# An antibody Fv against a PinQ/PinR-type serine recombinase

The target was a PinQ/PinR-type serine recombinase from Enterobacteriaceae, possibly just one domain of the protein. The site under study took in a helix, the loop following it and neighbouring strands, along with the target's N-terminus. All the structures and binding effects described here were computed, and none was measured.

Target sequence: MSRVFAYCRVSTLEQTTENQRREIEAAGFAIRSQRLIEEHISGSVAASERPGFIRLLDRMENGDVLIVTKLDRLGRALLQIVGGDKLIIPFC

Starting antibody: VH: QVQLQQSGAEVMKPGASVKISCKGTGYNFTGYFMEWVKQRPGHGLERIGEISPQFNDINYNEKFRGKATFTADKSSKTAYMQLSSLTSEDSAVYYCARFKQTLNAMDYWGQGTSVTVSS VL: DVLMTQTPLSLPVSLGDQASISCRSSQSLLDKYGKNQLEWYLQKPGQSPKLLIYKASNRYSGVPDRFSGSGSGTDFTLKISRVEAEDLGVYYCFQNYEFPLTFGGGTKLEIK

Predicted structure:
Amino acid sequence: MSRVFAYCRVSTLEQTTENQRREIEAAGFAIRSQRLIEEHISGSVAASERPGFIRLLDRMENGDVLIVTKLDRLGRALLQIVGGDKLIIPFC
Amino acid sequence: QVQLQQSGAEVMKPGASVKISCKGTGYNFTGYFMEWVKQRPGHGLERIGEISPQFNDINYNEKFRGKATFTADKSSKTAYMQLSSLTSEDSAVYYCARFKQTLNAMDYWGQGTSVTVSS
Amino acid sequence: DVLMTQTPLSLPVSLGDQASISCRSSQSLLDKYGKNQLEWYLQKPGQSPKLLIYKASNRYSGVPDRFSGSGSGTDFTLKISRVEAEDLGVYYCFQNYEFPLTFGGGTKLEIK
């Protein structure tokens, strides 16, 4: 069984992630709002340096899945924890 | 055109298990949680839990952990709930419902499946 | 667990009356985005429940505008401005904020 989380970066000038949530639904992924992590931070900050992203990854367990709409050089991606490692799978 | 079609009524003996199906058509089956809801006469509605078919992301209300087991088959677009160790307390109508995350609500419901547990 | 208390349990009305149903939660349902995660469902006799209102005040597609939801935090109200025969049944509020997600006990709208 896998828990599914989502991470949405919102610029400090934006107010909502509604379009990103619609894109995740359209891509065929169901997420609960209680497992959606929204971080208001500049896109110039690399994902590996974003405090909210780091804390989310630290919470994830083996088999968990993370859907990301914009992940640095990967764009939209799926992350899964397998045996303590993070697998990154780009998706359209 | 979204349609949730549930399996038919079941009459069961105490201690048996029953498996209820809910087939979802007219939408992308894997893109939505399927909710399960219990209604006993005189007790209103109780949410049992949910499953997302894509990754088997399952959430149970703890009251039903060990009683209910969720599965899904993506190829047949069908969600299942199994109820184990049946007692008279399990006699109810059981609904499946689609959860639409952009509304954050259950927007389509199945027709219900009656389970009667009798000795 | 979040307790959802509906009042009244039964609401007798005459056709054409305004009806008002209350739902109270044991904690705030207002999320960090300013949305109240409360829904209203109607179960007509012999039917499955149907969504009426989501996020406290938004009418679902096809729901007549005589239905309106209001309230915030812990106190919510469903109003029907002019009750029609097809409005009869049991109304449930539902909190979608904190697991386990819970229904109110229901309010039966019936003819006086």

Residues are numbered sequentially along each chain rather than by an antibody convention. Antibody residues are called heavy or light, and each trial was compared with the parent, the best design up to that point.

## CDR-H3 and the target helix

The first trial, heavy Q101W, was predicted to stabilize the complex greatly. In CDR-H3, the glutamine had rested against target E25 and A30 and hydrogen-bonded to the backbone of F29 and I31. Tryptophan gave up the I31 bond but spread across target R21, I24, E25, A30 and I31, where the helix runs into the loop. Heavy T30 and T102 also gained hydrogen bonds, to the target G28 backbone and to E25 respectively. A broad ring probably suited this surface because even charged residues offer nonpolar stems to lie against. This design became the parent.

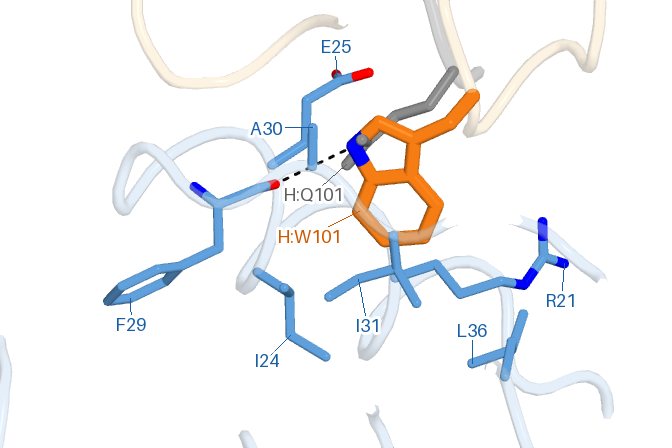
Heavy Q101W beside target R21, I24, E25, A30 and I31, with the old side chain in gray, the new one in orange and target residues in blue. These views use one predicted model apiece and draw its polar contacts as dashes; the discussion ignores those that don't recur across predictions.

With heavy W101D, predicted affinity decreased sharply. Aspartate made hydrogen bonds with target R21 and I31, but most of the ring's packing vanished, and heavy T102 let go of target E25. The replacement also put a negative charge near E25, so repulsion probably compounded the loss of surface. Tryptophan stayed.

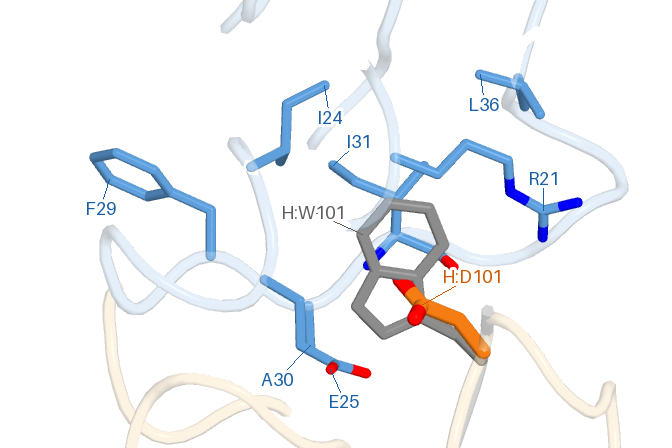
Heavy W101D with target R21, I24, E25 and I31.

## CDR-L3 and target R32

Light N96E increased predicted affinity. The asparagine in CDR-L3 had hydrogen-bonded to target R32, whereas glutamate formed a salt bridge with it and regained a hydrogen bond from its own backbone to target Q34. Heavy E35 and E50 already paired with this arginine, whose guanidinium group can engage several carboxylates at once. An acid apparently suited this spot because it faced a positive partner. The replacement was carried forward.

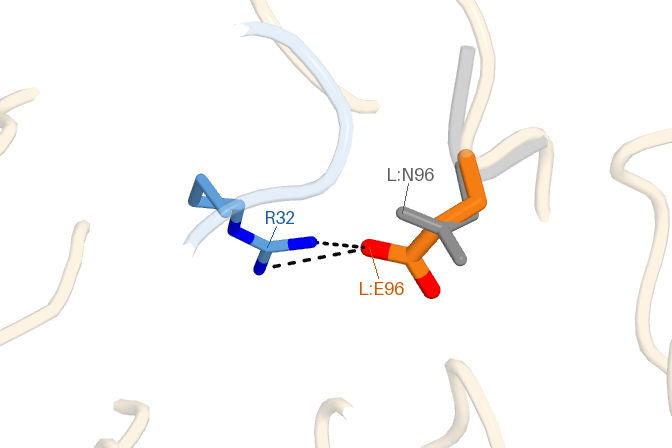
Light N96E next to target R32.

## The heavy-chain loops along the site

Heavy F55Q was predicted to destabilize the complex. From CDR-H2, the phenylalanine had reached a hydrophobic patch formed by target V4, F29, V65 and L78, while its backbone bonded to that of target S2. Glutamine retained only the contact with V4. A polar amide was presumably a poor substitute for a ring among these nonpolar side chains, and the parent was kept.

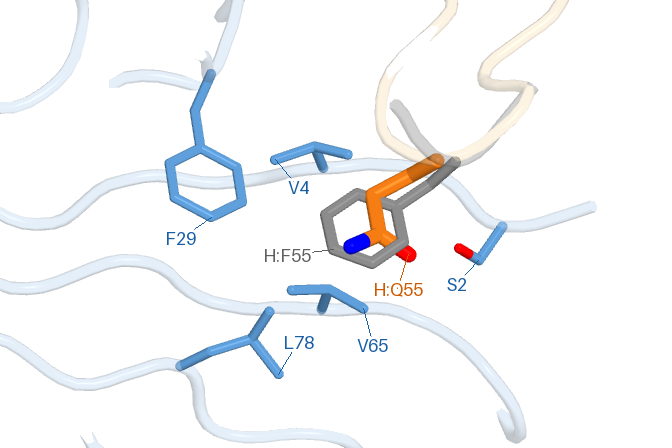
Heavy F55Q with target S2, V4, F29, V65 and L78.

Heavy G31N brought a large decrease in predicted affinity. This CDR-H1 glycine had only grazed target E25, G28, F29 and A30. The asparagine variant could not be placed reliably, so there were no new contacts to interpret. Glycine may have been needed for lack of room, or for a backbone shape that other residues adopt less easily. It remained in place.

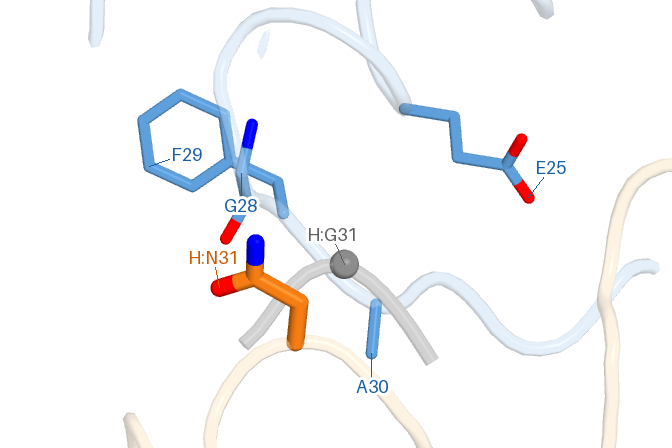
Heavy G31N near target E25, G28, F29 and A30.

Heavy T102V was predicted to destabilize the complex severely. The CDR-H3 threonine had lain against target R21 and E25 and hydrogen-bonded to the latter. Valine has nearly the same shape but no hydroxyl, which suggested that the bond mattered. That reading was tentative, since the modelled arrangement of the valine variant was uncertain. Threonine was retained.

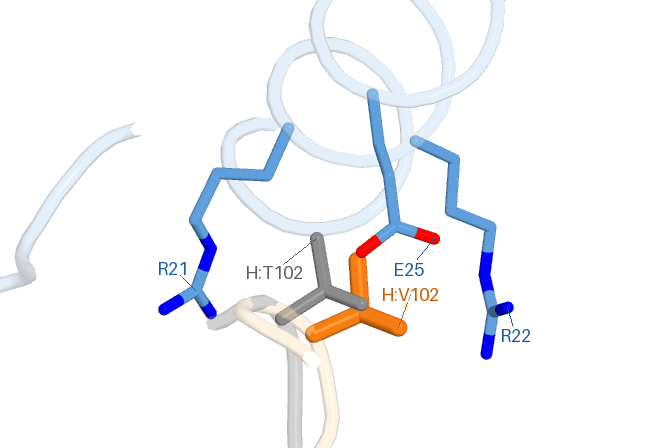
Heavy T102V with target R21, R22 and E25.

Predicted affinity also decreased with heavy F55N. Asparagine hydrogen-bonded to the target S2 backbone but abandoned the patch of V4, F29, V65 and L78. Elsewhere, new hydrogen bonds appeared, including heavy Y32 to target E25, while heavy T30 lost its bond to target G28. Both amides tried at heavy 55 thus fell short of phenylalanine, most likely because neither covered the hydrophobic surface. The parent stood.

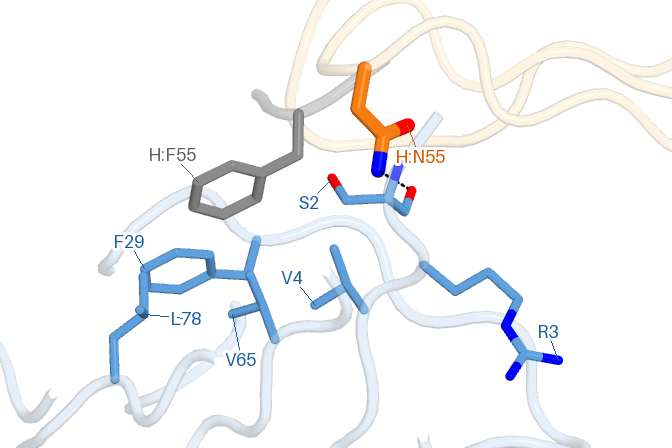
Heavy F55N with target S2, V4, F29, V65 and L78.

For heavy T30L, the prediction was a much less stable complex. Threonine in CDR-H1 had hydrogen-bonded to the backbone of target G28, which leucine merely brushed. Heavy Y32 also lost its packing against target E25, and light K55 came close to the similarly charged target R21. A target glycine offers little except backbone, so a small polar partner probably suited it better than a larger hydrophobic one. Leucine was not adopted.

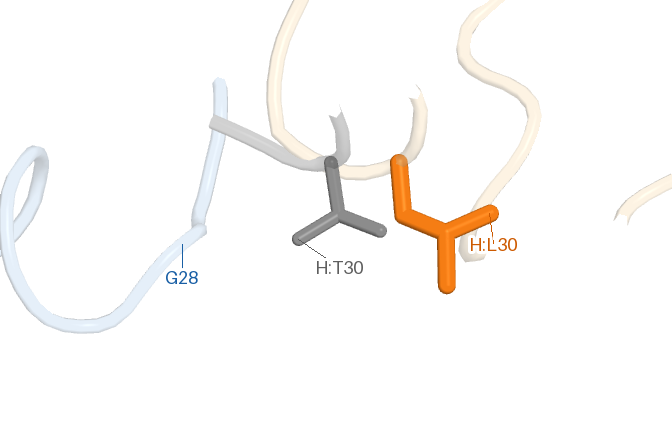
Heavy T30L beside target G28.

## Around the target loop

The next trial combined heavy S52A + light K35N, and together they were predicted to stabilize the complex. Heavy 52, in CDR-H2, made only marginal contact with target A30 as either serine or alanine. Light 35, in CDR-L1, had no consistent contact with the target before or after. A hydrogen bond appeared between heavy Y32 and target E25, but the contacts did not otherwise explain the gain. Neither replacement was tried alone, so neither could take the credit. Both entered the parent.

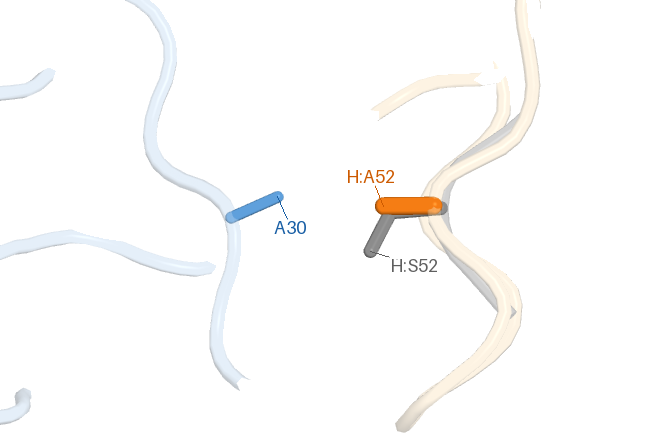
Heavy S52A near target A30.

Light L101W decreased predicted affinity steeply. Leucine in CDR-L3 had scarcely reached target R32, and tryptophan did pack against it. However, light F99 lost its own contact with R32, and the backbones of light E96 and Y97 lost their hydrogen bonds to target Q34. The bulky ring seemed to gain its contact by displacing its neighbours, and leucine was kept.

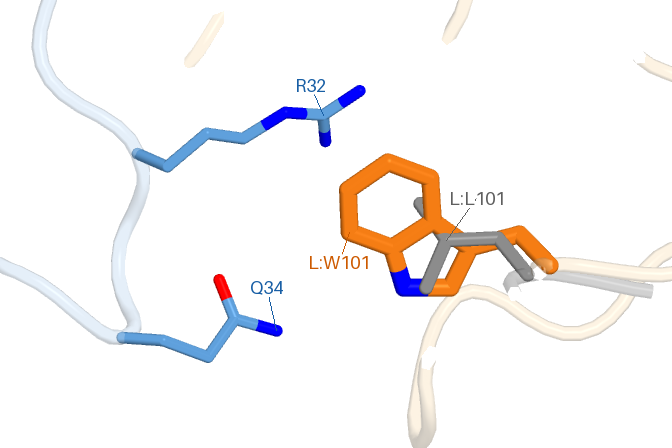
Light L101W with target R32 and Q34.

## CDR-H3 at target E25

Heavy W101D, tried again on the updated parent, was once more predicted to destabilize the complex greatly. This time aspartate replaced the tryptophan's broad packing with nothing but an unfavorable approach to target E25. Heavy T102 lost its contacts with target R21 and E25 as well. The details differed from the earlier attempt, but both pointed to lost surface and charge repulsion, and the parent was unchanged.

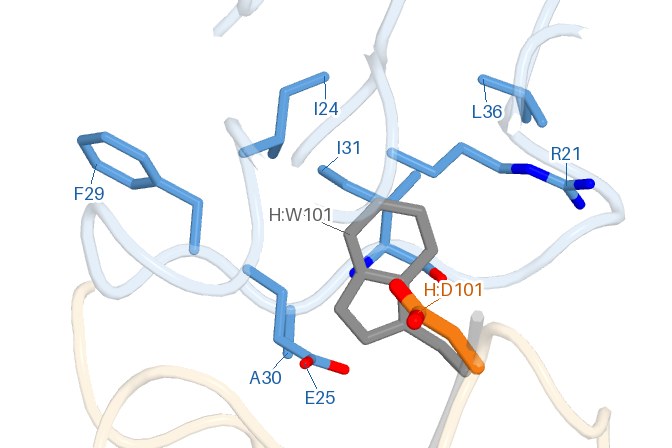
Heavy W101D with target R21, I24, E25, F29, A30 and I31.

Heavy T102Q produced a large drop in predicted affinity. Glutamine lay against target R22, leaving the threonine's contacts with R21 and E25 behind. Heavy K100 lost its salt bridge to target E25, and heavy W101, though now touching target L36, lost its bond to the F29 backbone. Taken with the valine result, this suggested that neither shape nor polarity alone was enough, and that the position needed a hydroxyl on a short side chain. Threonine stayed.

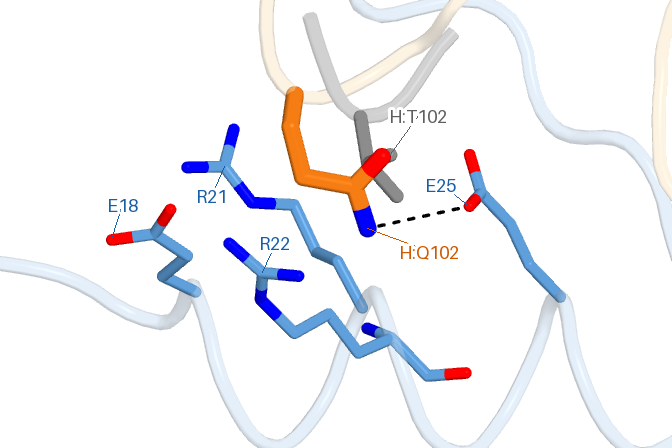
Heavy T102Q with target E18, R21, R22 and E25.

The reversion heavy W101Q was predicted to destabilize the complex. Glutamine bonded to the backbone of target F29 and I31, but its packing was confined to E25. Heavy N28 and T30 lost their hydrogen bonds to the backbone of target A26 and G28, and a new salt bridge from light K55 to target E18 evidently did not compensate. The setback was smaller than with aspartate, as might be expected for a residue that lacked the ring but brought no repelling charge. Tryptophan was retained.

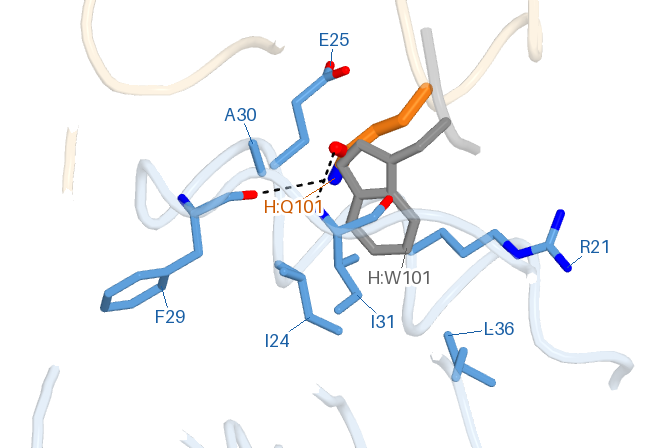
Heavy W101Q with target R21, I24, E25, F29, A30 and I31.

## The edges of the interface

Heavy N56S left predicted affinity essentially unchanged. Asparagine and serine in CDR-H2 both rested against target M1, so this contact with the N-terminus appeared to tolerate either small polar residue. The parent kept its asparagine.

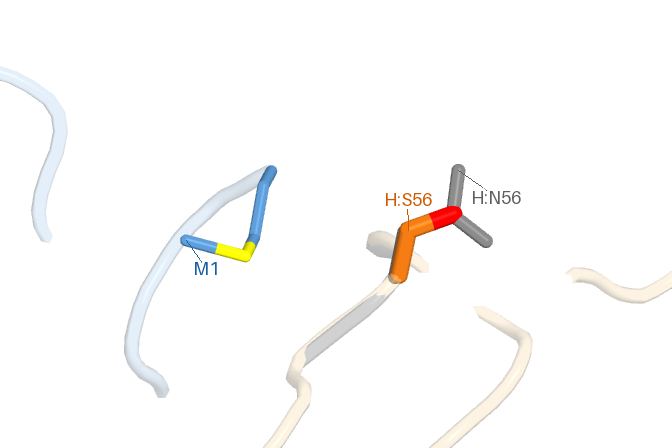
Heavy N56S beside target M1.

With light Y33N + light F99W, predicted affinity decreased. The CDR-L1 tyrosine had packed against target E38 and hydrogen-bonded to its backbone, while the shorter asparagine hardly reached it. In CDR-L3, tryptophan lay against target R32 as phenylalanine had. The hydrogen bonds from heavy Y32 to target E25 and from light E96 to target Q34 were lost. Either replacement, or both, could have been responsible, and the pair was dropped.

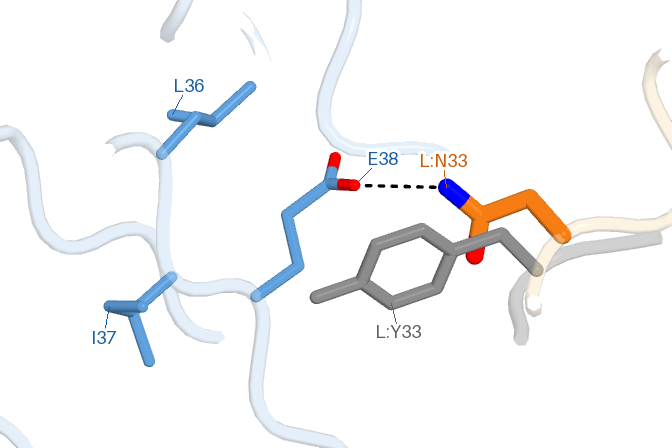
Light Y33N with target L36, I37 and E38.

## What this target wants from a binder

The best design overall carried heavy S52A + heavy Q101W + light K35N + light N96E. Its interface was modelled with confidence, and its predicted affinity was far higher than that of the starting antibody.

Final antibody: VH: QVQLQQSGAEVMKPGASVKISCKGTGYNFTGYFMEWVKQRPGHGLERIGEIAPQFNDINYNEKFRGKATFTADKSSKTAYMQLSSLTSEDSAVYYCARFKWTLNAMDYWGQGTSVTVSS VL: DVLMTQTPLSLPVSLGDQASISCRSSQSLLDKYGNNQLEWYLQKPGQSPKLLIYKASNRYSGVPDRFSGSGSGTDFTLKISRVEAEDLGVYYCFQEYEFPLTFGGGTKLEIK

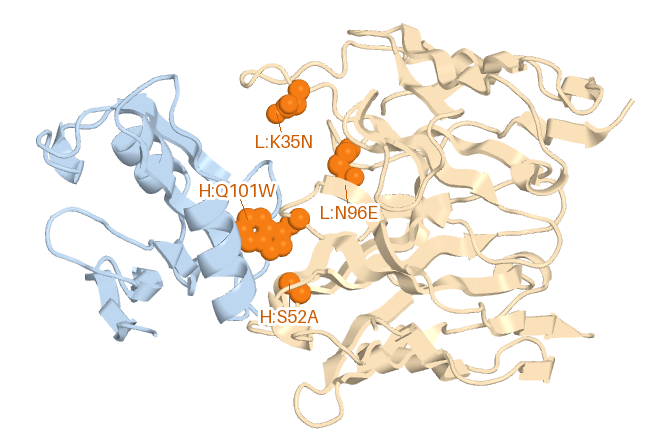
The whole final complex, with the target in pale blue, the antibody in pale orange and the side chains that differ from the start as orange spheres.

The predictions favored aromatic side chains at two places: tryptophan at heavy 101, across the end of the target helix, and phenylalanine at heavy 55, on the patch of target V4, F29, V65 and L78. They favored acids around target R32, with light E96 joining heavy E35 and E50. Target E25 was met by a positive charge from heavy K100 and hydroxyls from heavy Y32 and T102, although only the last of these was varied.

Near target G28, the predictions favored small residues, namely threonine at heavy 30 and glycine at heavy 31. Heavy A52 and light N35 were supported only as a pair, as was keeping light Y33 and F99, while heavy 56 accepted asparagine or serine.

The predictions argued against an acid at heavy 101 beside target E25, amides in place of the two heavy-chain rings, replacements that gave up the hydroxyl at heavy 30 or 102, and extra bulk at heavy 31 or light 101.